A tyrosine on one of the target's helices offers its broad ring to a binder, at one end of a site that also takes in a glycine-rich loop and a stretch of strand. The target is a DUF4358 domain-containing protein from Eubacteriales, possibly just one domain of it, and the binder is a helical minibinder of 93 residues.

Target: MTSSVKYIRRACCGALAILSLTACGKSSMSLDPAETVEQMKDKLTFTDQMTVVDMEGALRIYGVDEALVSDCAALRGSGATAENFSVWKTANEQDAEELEDQLENFLQSWIDGYSDYKPEEVPKLESAVLTQEDHYVILCVSADNEAAETYIDDLLDA

Starting binder: DKLDKDSKKSIKKQVWDLFIEFFYFIMEQKKKGDKDSDEVKKLFKQLKKLIKKLKKNGGSKSFLKQFINYIAYFLRDYVDDDEIEELLRLFDD

In silico complex, binder last:
């Protein structure tokens, strides 16, 4: 259940590739991270006061390799909760895969930290939505990650 | 003068409370458009002192480093980058 999530996602990607052969030919996805963050602020369930963070801030806060990122934006809370949301655009799918790995390291670091300081927030981090589609990565830690997953799936399918 | 267990809990709580107070105070200053705030600089100095005490008395280095990076974004208009980098280096040794 814990460290095998990476294998599960790899196996799911393999299965999705098989299914994608039947769905070949759909139009390429295009998201604007800053606009997406603004739209999702009202749809996602947050208990914290959420602040919009531009690309410079998101790169610093999440500690990801800026060479991978062509554009990004985030919502961040006060720190009283672990709640956050970010949308990332890369130059290609391979860079998105590496960025997703780096964001998983971010999640683990926050799990460790909140375990010490506010353990009641850890379930939100453990059920976080971290997903990649095409050359985009989305990370969401909300008060209702099941609903968030639905909204994010809808966003990525549009 | 080593701190006992209750004093360590108190330092952790003081750091956490000051950070939350700091976040809301900075958000209020940004609403006003004030970029020169001596109060922000004072709070940053207090936070720096508490973080140094916490490091000496045991604390999660990875989480504190992420906290410093988190507040560094909000502090960039008020505090020199050199002061932020100095604080980050406390967790490199």
């Amino acid at each position: 259940m814990t460290s095998s999530v990476k294998y599960i996602r790899r196996a799911c990607c393999g299965a999705l590739a098989i299914l994608s052969l039947t769905a070949c030919g759909k139009s390429s996805m295009s998201l604007d991270p800053a606009e997406t963050v603004e739209q999702m602020k009202d749809k996602l369930t947050f208990t914290d006061q959420m602040t919009v963070v531009d690309m410079e801030g998101a790169l610093r806060i999440y500690g990801v390799d800026e060479a991978l990122v062509s554009d990004c934006a985030a919502l961040r809370g006060s720190g009283a909760t672990a709640e956050n949301f970010s949308v990332w655009k890369t130059a290609n799918e391979q860079d998105a895969e590496e960025l997703e790995d780096q964001l998983e390291n971010f999640l683990q670091s926050w799990i460790d930290g909140y375990s010490d300081y506010k353990p009641e927030e850890v379930p939100k981090l453990e059920s976080a939505v971290l997903t990649q589609e095409d050359h985009y990565v989305i990370l969401c830690v909300s008060a209702d990650n099941e609903a968030a997953e639905t909204y994010i799936d809808d966003l990525l399918d549009a | 003068d080593k701190l006992d267990k209750d004093s360590k809990k108190s330092i952790k709580k003081q750091v956490w409370d000051l950070f939350i107070e700091f976040f809301y105070f900075i958000m209020e200053q940004k609403k006003k458009g004030d970029k020169d705030s001596d109060e922000v600089k004072k709070l940053f100095k207090q936070l720096k002192k508490l973080i140094k005490k916490l490091k000496k008395n045991g604390g999660s280095k990875s989480f504190l480093k992420q906290f410093i990076n988190y507040i560094a974004y909000f502090l960039r208009d008020y505090v020199d980058d050199d002061e932020i980098e100095e604080l980050l280096r406390l967790f490199d040794d």

All structures and outcomes here are computed, with designs judged at their modelled interface and nothing measured. At the start, the binder's helix 1 lies along the target's G77 to A80 loop and reaches its Y117, while helix 3 runs from that tyrosine past R60 and R76 to T51. Each mutant is made from the working design, the best so far, and compared with it.

With E28D, the binder is predicted to bind the target as before. Neither acidic side chain at this helix 1 position makes steady contact with the target, so shortening it probably costs nothing. Small gains elsewhere, such as binder K12 touching target D116, make no clear difference, and E28 stays.

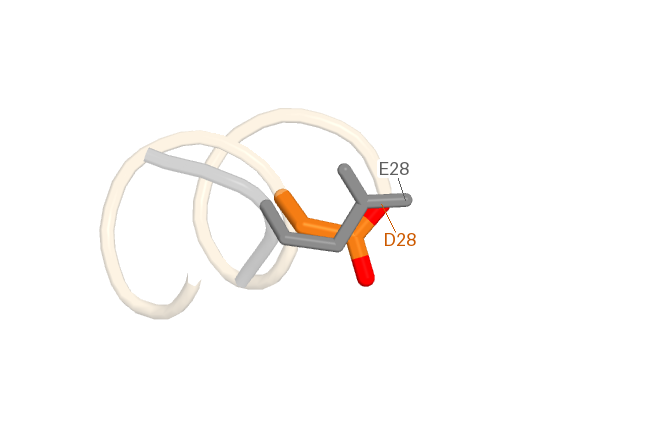
E28D, with the old side chain in gray and the new in orange; target residues, blue in the close-ups, are too distant to be drawn here. Each close-up shows one of several predicted models, with close polar atoms joined by dashes; some don't hold up in repeat predictions, and the text doesn't count them.

Relative to the working design, W16K is predicted to bind worse. The tryptophan on helix 1 rests against the target's G79, Y114, Y117 and K118. The lysine mutant cannot be placed reliably, so its contacts are unknown, but a positive charge plausibly suits two aromatic rings and another lysine less well. W16 is retained.

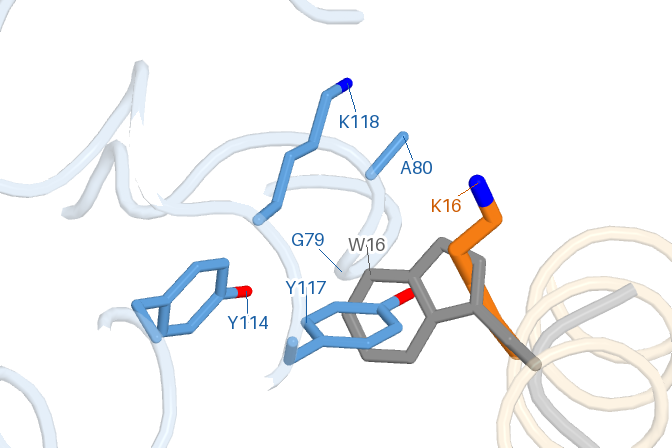
W16K beside target G79, A80, Y114, Y117 and K118.

Per the model, F74W probably leaves recognition of the target intact. The phenylalanine on helix 3 touches target T51, and the tryptophan also reaches V53, while binder F19 meets the glycine-rich loop. The strand seems to have room for a larger ring without rewarding it, so F74 remains.

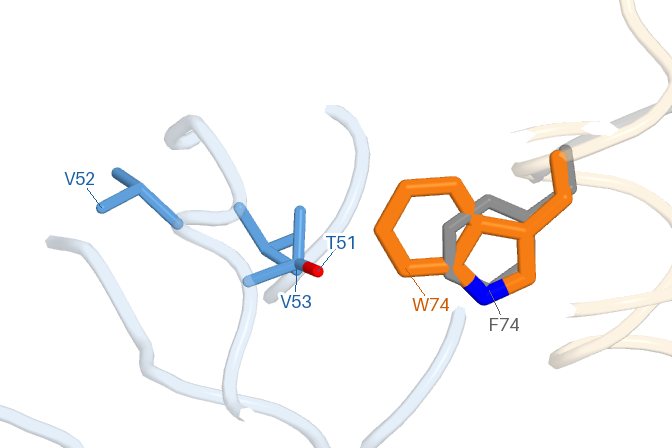
F74W with target T51, V52 and V53.

In terms of predicted binding, F23G makes the binder inferior to the working design. F23, on helix 1, covers target G77 and S78, and without it the binding arrangement becomes uncertain. Glycine leaves nothing to cover the loop and also tends to loosen a helix, and either effect could be responsible. The phenylalanine stays.

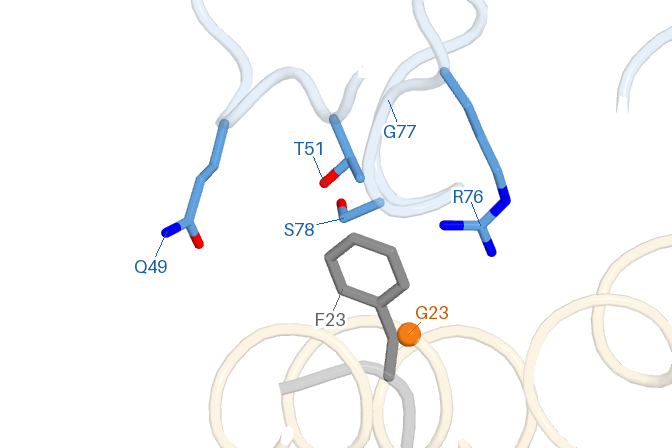
F23G near target Q49, T51, R76, G77 and S78.

Carrying A72D, the binder is expected to bind much less readily. The small alanine on helix 3 sits against target R60. An aspartate might seem a natural partner for arginine, yet no dependable complex emerges. Perhaps the spot is too tight for a carboxylate, though there are no contacts to confirm this. A72 is kept.

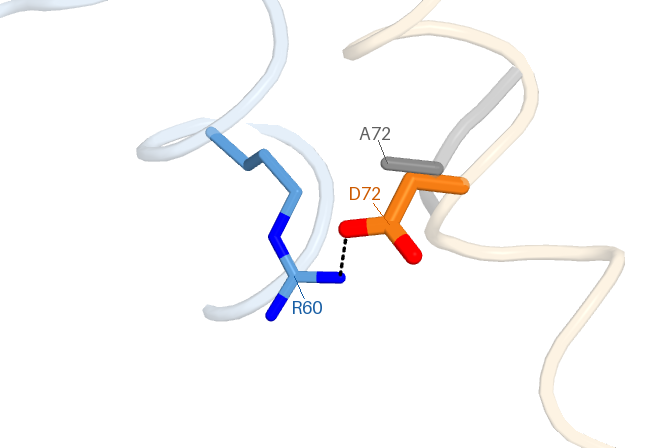
A72D next to target R60.

Compared with the working design, Q66H is predicted to bind about the same. The glutamine on helix 3 hydrogen bonds to target S109 and W110, whereas the histidine leans against F106. Ring contact apparently makes up for the lost polar bonds, and the starting sequence remains the working design.

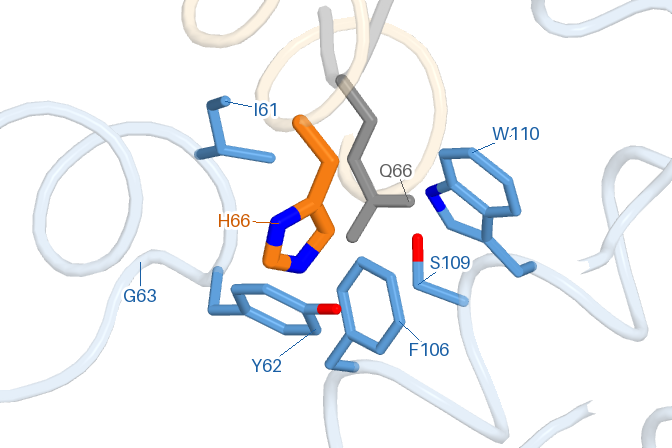
Q66H among target I61, Y62, G63, F106, S109 and W110.

According to the model, Y70Q greatly enhances recognition of the target. The tyrosine on helix 3 contacts target I61, R76 and S78 and hydrogen bonds to the backbone of G77. Glutamine gives up S78, keeps the rest and adds a hydrogen bond to R76. Elsewhere, binder I20 reaches S78 and binder Y73 leaves I61. A slim amide that both donates and accepts hydrogen bonds seems to fit this partly polar pocket better than a bulky ring. The Y70Q mutant becomes the working design.

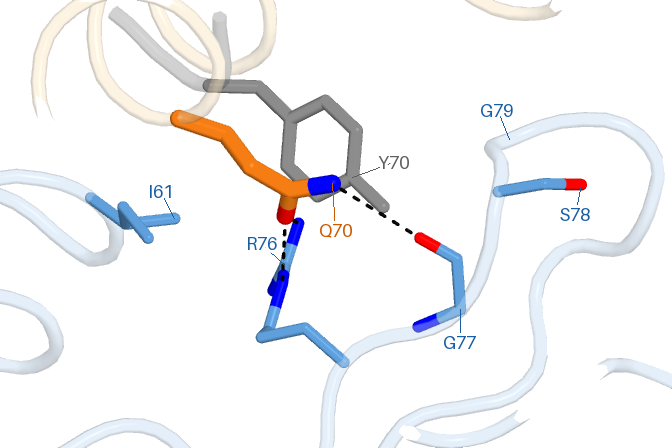
Y70Q with target I61, R76, G77, S78 and G79.

For predicted binding, W16V puts the binder on par with the working design. Valine keeps the contact with target Y117 but loses G79 and Y114, and helix 3 loses hydrogen bonds to target S109. Taken with the lysine result, this suggests that nonpolar character matters more than size at position 16. With no clear gain, W16 stays.

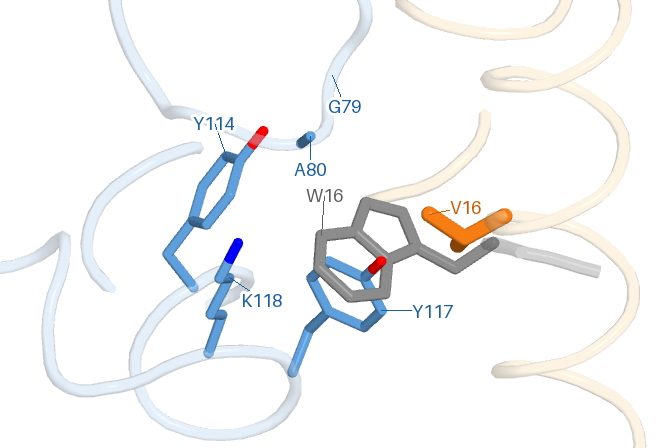
W16V beside target G79, A80, Y114, Y117 and K118.

With F67M, the binder is predicted to bind more readily. The phenylalanine on helix 3 touches target G79 and W110, and the methionine only W110. The gains lie elsewhere: binder K12 forms a salt bridge with target D116, and target Y117 acquires a contact with binder L64 and a hydrogen bond to the backbone of binder G58. Binder I20 does lose target S78, and binder Q66 its bond to S109. The flexible methionine may let the binder settle more snugly around Y117. The working design is now Y70Q+F67M.

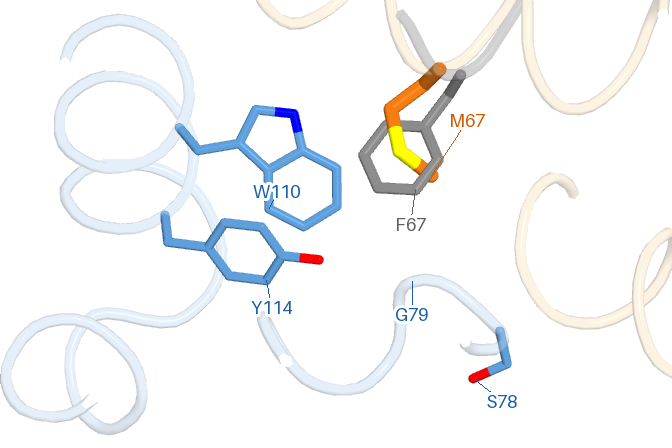
F67M near target S78, G79, W110 and Y114.

Set against the working design, I20M probably binds the same in the model. Isoleucine on helix 1 touches target G79 and A80, and methionine only A80. Neighbouring F23 of the binder shifts from target Q49 and G77 toward G79 and A80, perhaps compensating. I20 is retained.

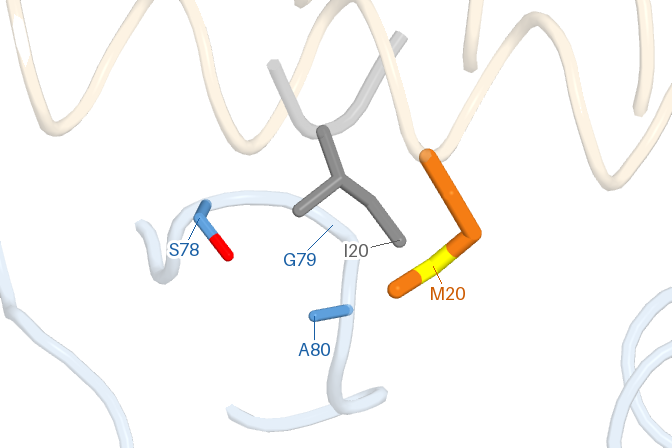
I20M with target S78, G79 and A80.

The prediction for M27L is that recognition stays largely intact. Methionine on helix 1 reaches target T51, which the shorter leucine only grazes, and binder F74 slips off target V53. These contacts appear to contribute little, and M27 remains.

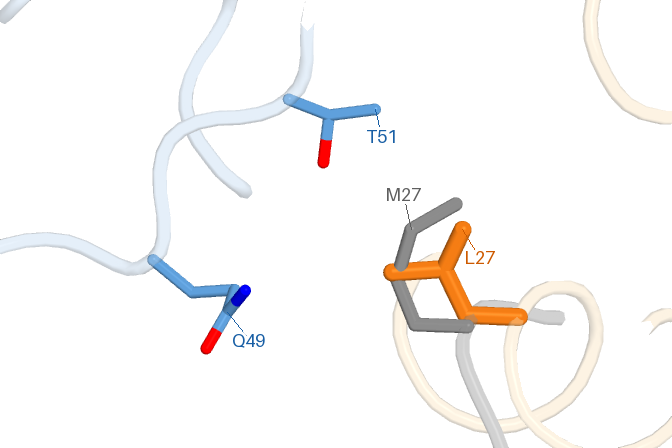
M27L near target Q49 and T51.

As a modelled binder, the Q70E mutant is far inferior to the working design. Glutamate still touches target I61 and forms a salt bridge with R76, but the hydrogen bond to the G77 backbone disappears, as does binder L64's contact with target Y117. Tyrosine and glutamine can both donate a hydrogen bond, which a charged glutamate cannot. That lack, along with the cost of shielding a charge from water, probably outweighs the salt bridge. Q70 stays.

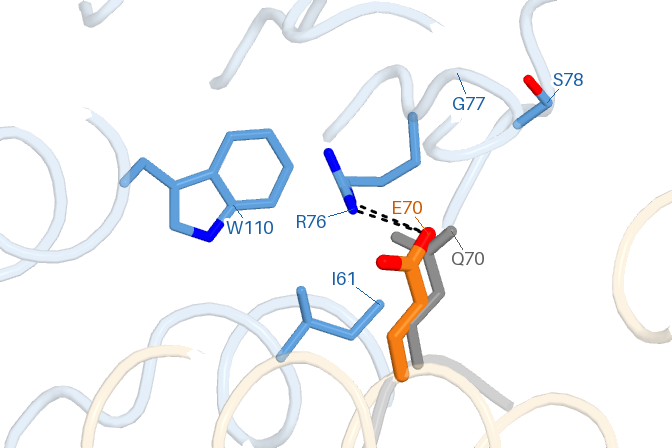
Q70E among target I61, R76, G77, S78 and W110.

Given K12F, the binder is expected to bind less readily. The lysine on helix 1 lies against target Y117 and pairs with D116, while phenylalanine keeps only Y117. Binder G58, F63 and L64 all lose their hold on that tyrosine, and new contacts farther along helix 1 do not make up for it. Lysine likely suits the spot because it offers both a nonpolar stem and a charged tip, and it is kept.

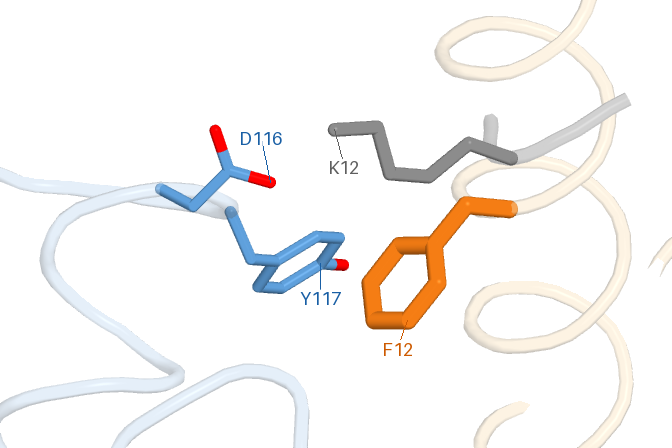
K12F beside target D116 and Y117.

Relative to the working design, Y73L is predicted to bind far worse. The tyrosine on helix 3 lies across target V53, D54 and G57 and hydrogen bonds to D54. Leucine lacks that bond and touches V53, I61 and R76 instead. The whole binder shifts, with its K12 leaving target Y117 and its W16 leaving G79 and Y114. The flat ring and its hydroxyl seem to hold the binder in register, so Y73 remains.

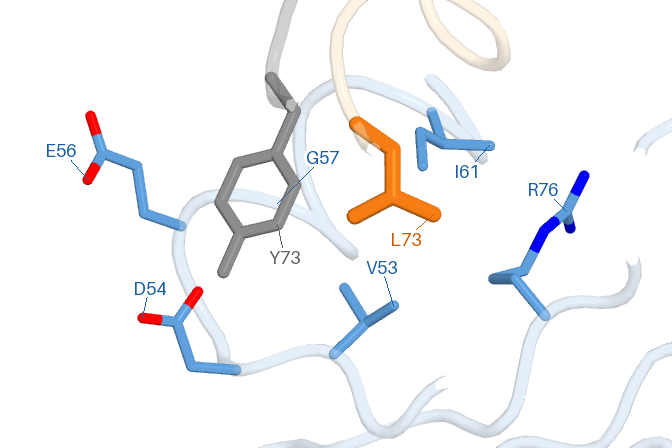
Y73L with target V53, D54, E56, G57, I61 and R76.

Per the model, L64A probably impairs recognition of the target. Leucine on helix 3 rests against target Y117, whereas alanine makes no lasting contact. The hydrogen bond from that tyrosine to binder G58 also goes, as does binder M27's contact with target T51. Leucine's bulk plausibly helps enclose the ring, and L64 stays.

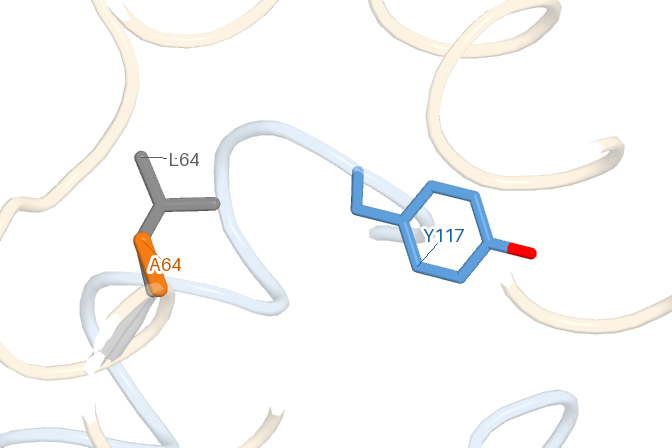
L64A next to target Y117.

The best design overall is Y70Q+F67M, predicted to bind far better than the start, with a confidently modelled interface.

Final binder: DKLDKDSKKSIKKQVWDLFIEFFYFIMEQKKKGDKDSDEVKKLFKQLKKLIKKLKKNGGSKSFLKQMINQIAYFLRDYVDDDEIEELLRLFDD

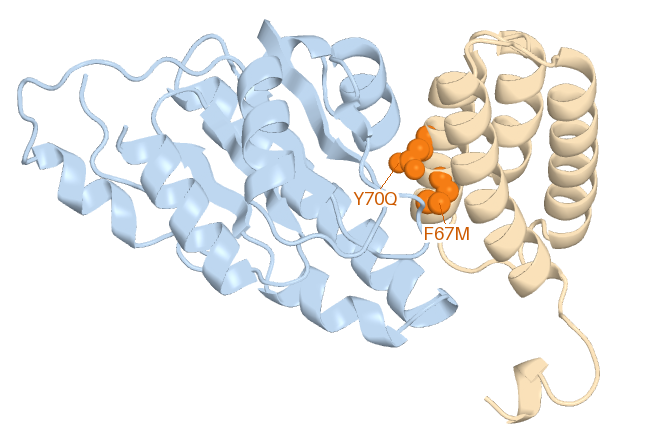
The final complex, with the target in pale blue, the binder in pale orange and the side chains at 67 and 70 as orange spheres.

The predictions favor a binder that surrounds target Y117 with nonpolar side chains, as at binder positions 16, 63 and 64, with a lysine at 12 to reach target D116. They favor glutamine at 70, bonded to target R76 and the G77 backbone, and tyrosine at 73, bonded to target D54. Methionine at 67 does better than phenylalanine against target W110, while phenylalanine at 23 covers the glycine-rich loop and alanine at 72 fits against target R60. Binder positions 20, 27, 28, 66 and 74 tolerate the substitutions tried. The changes to avoid, by these predictions, are acids at 70 or 72 despite the nearby arginines, lysine at 16, loss of the charge at 12, and smaller side chains at 23, 64 or 73.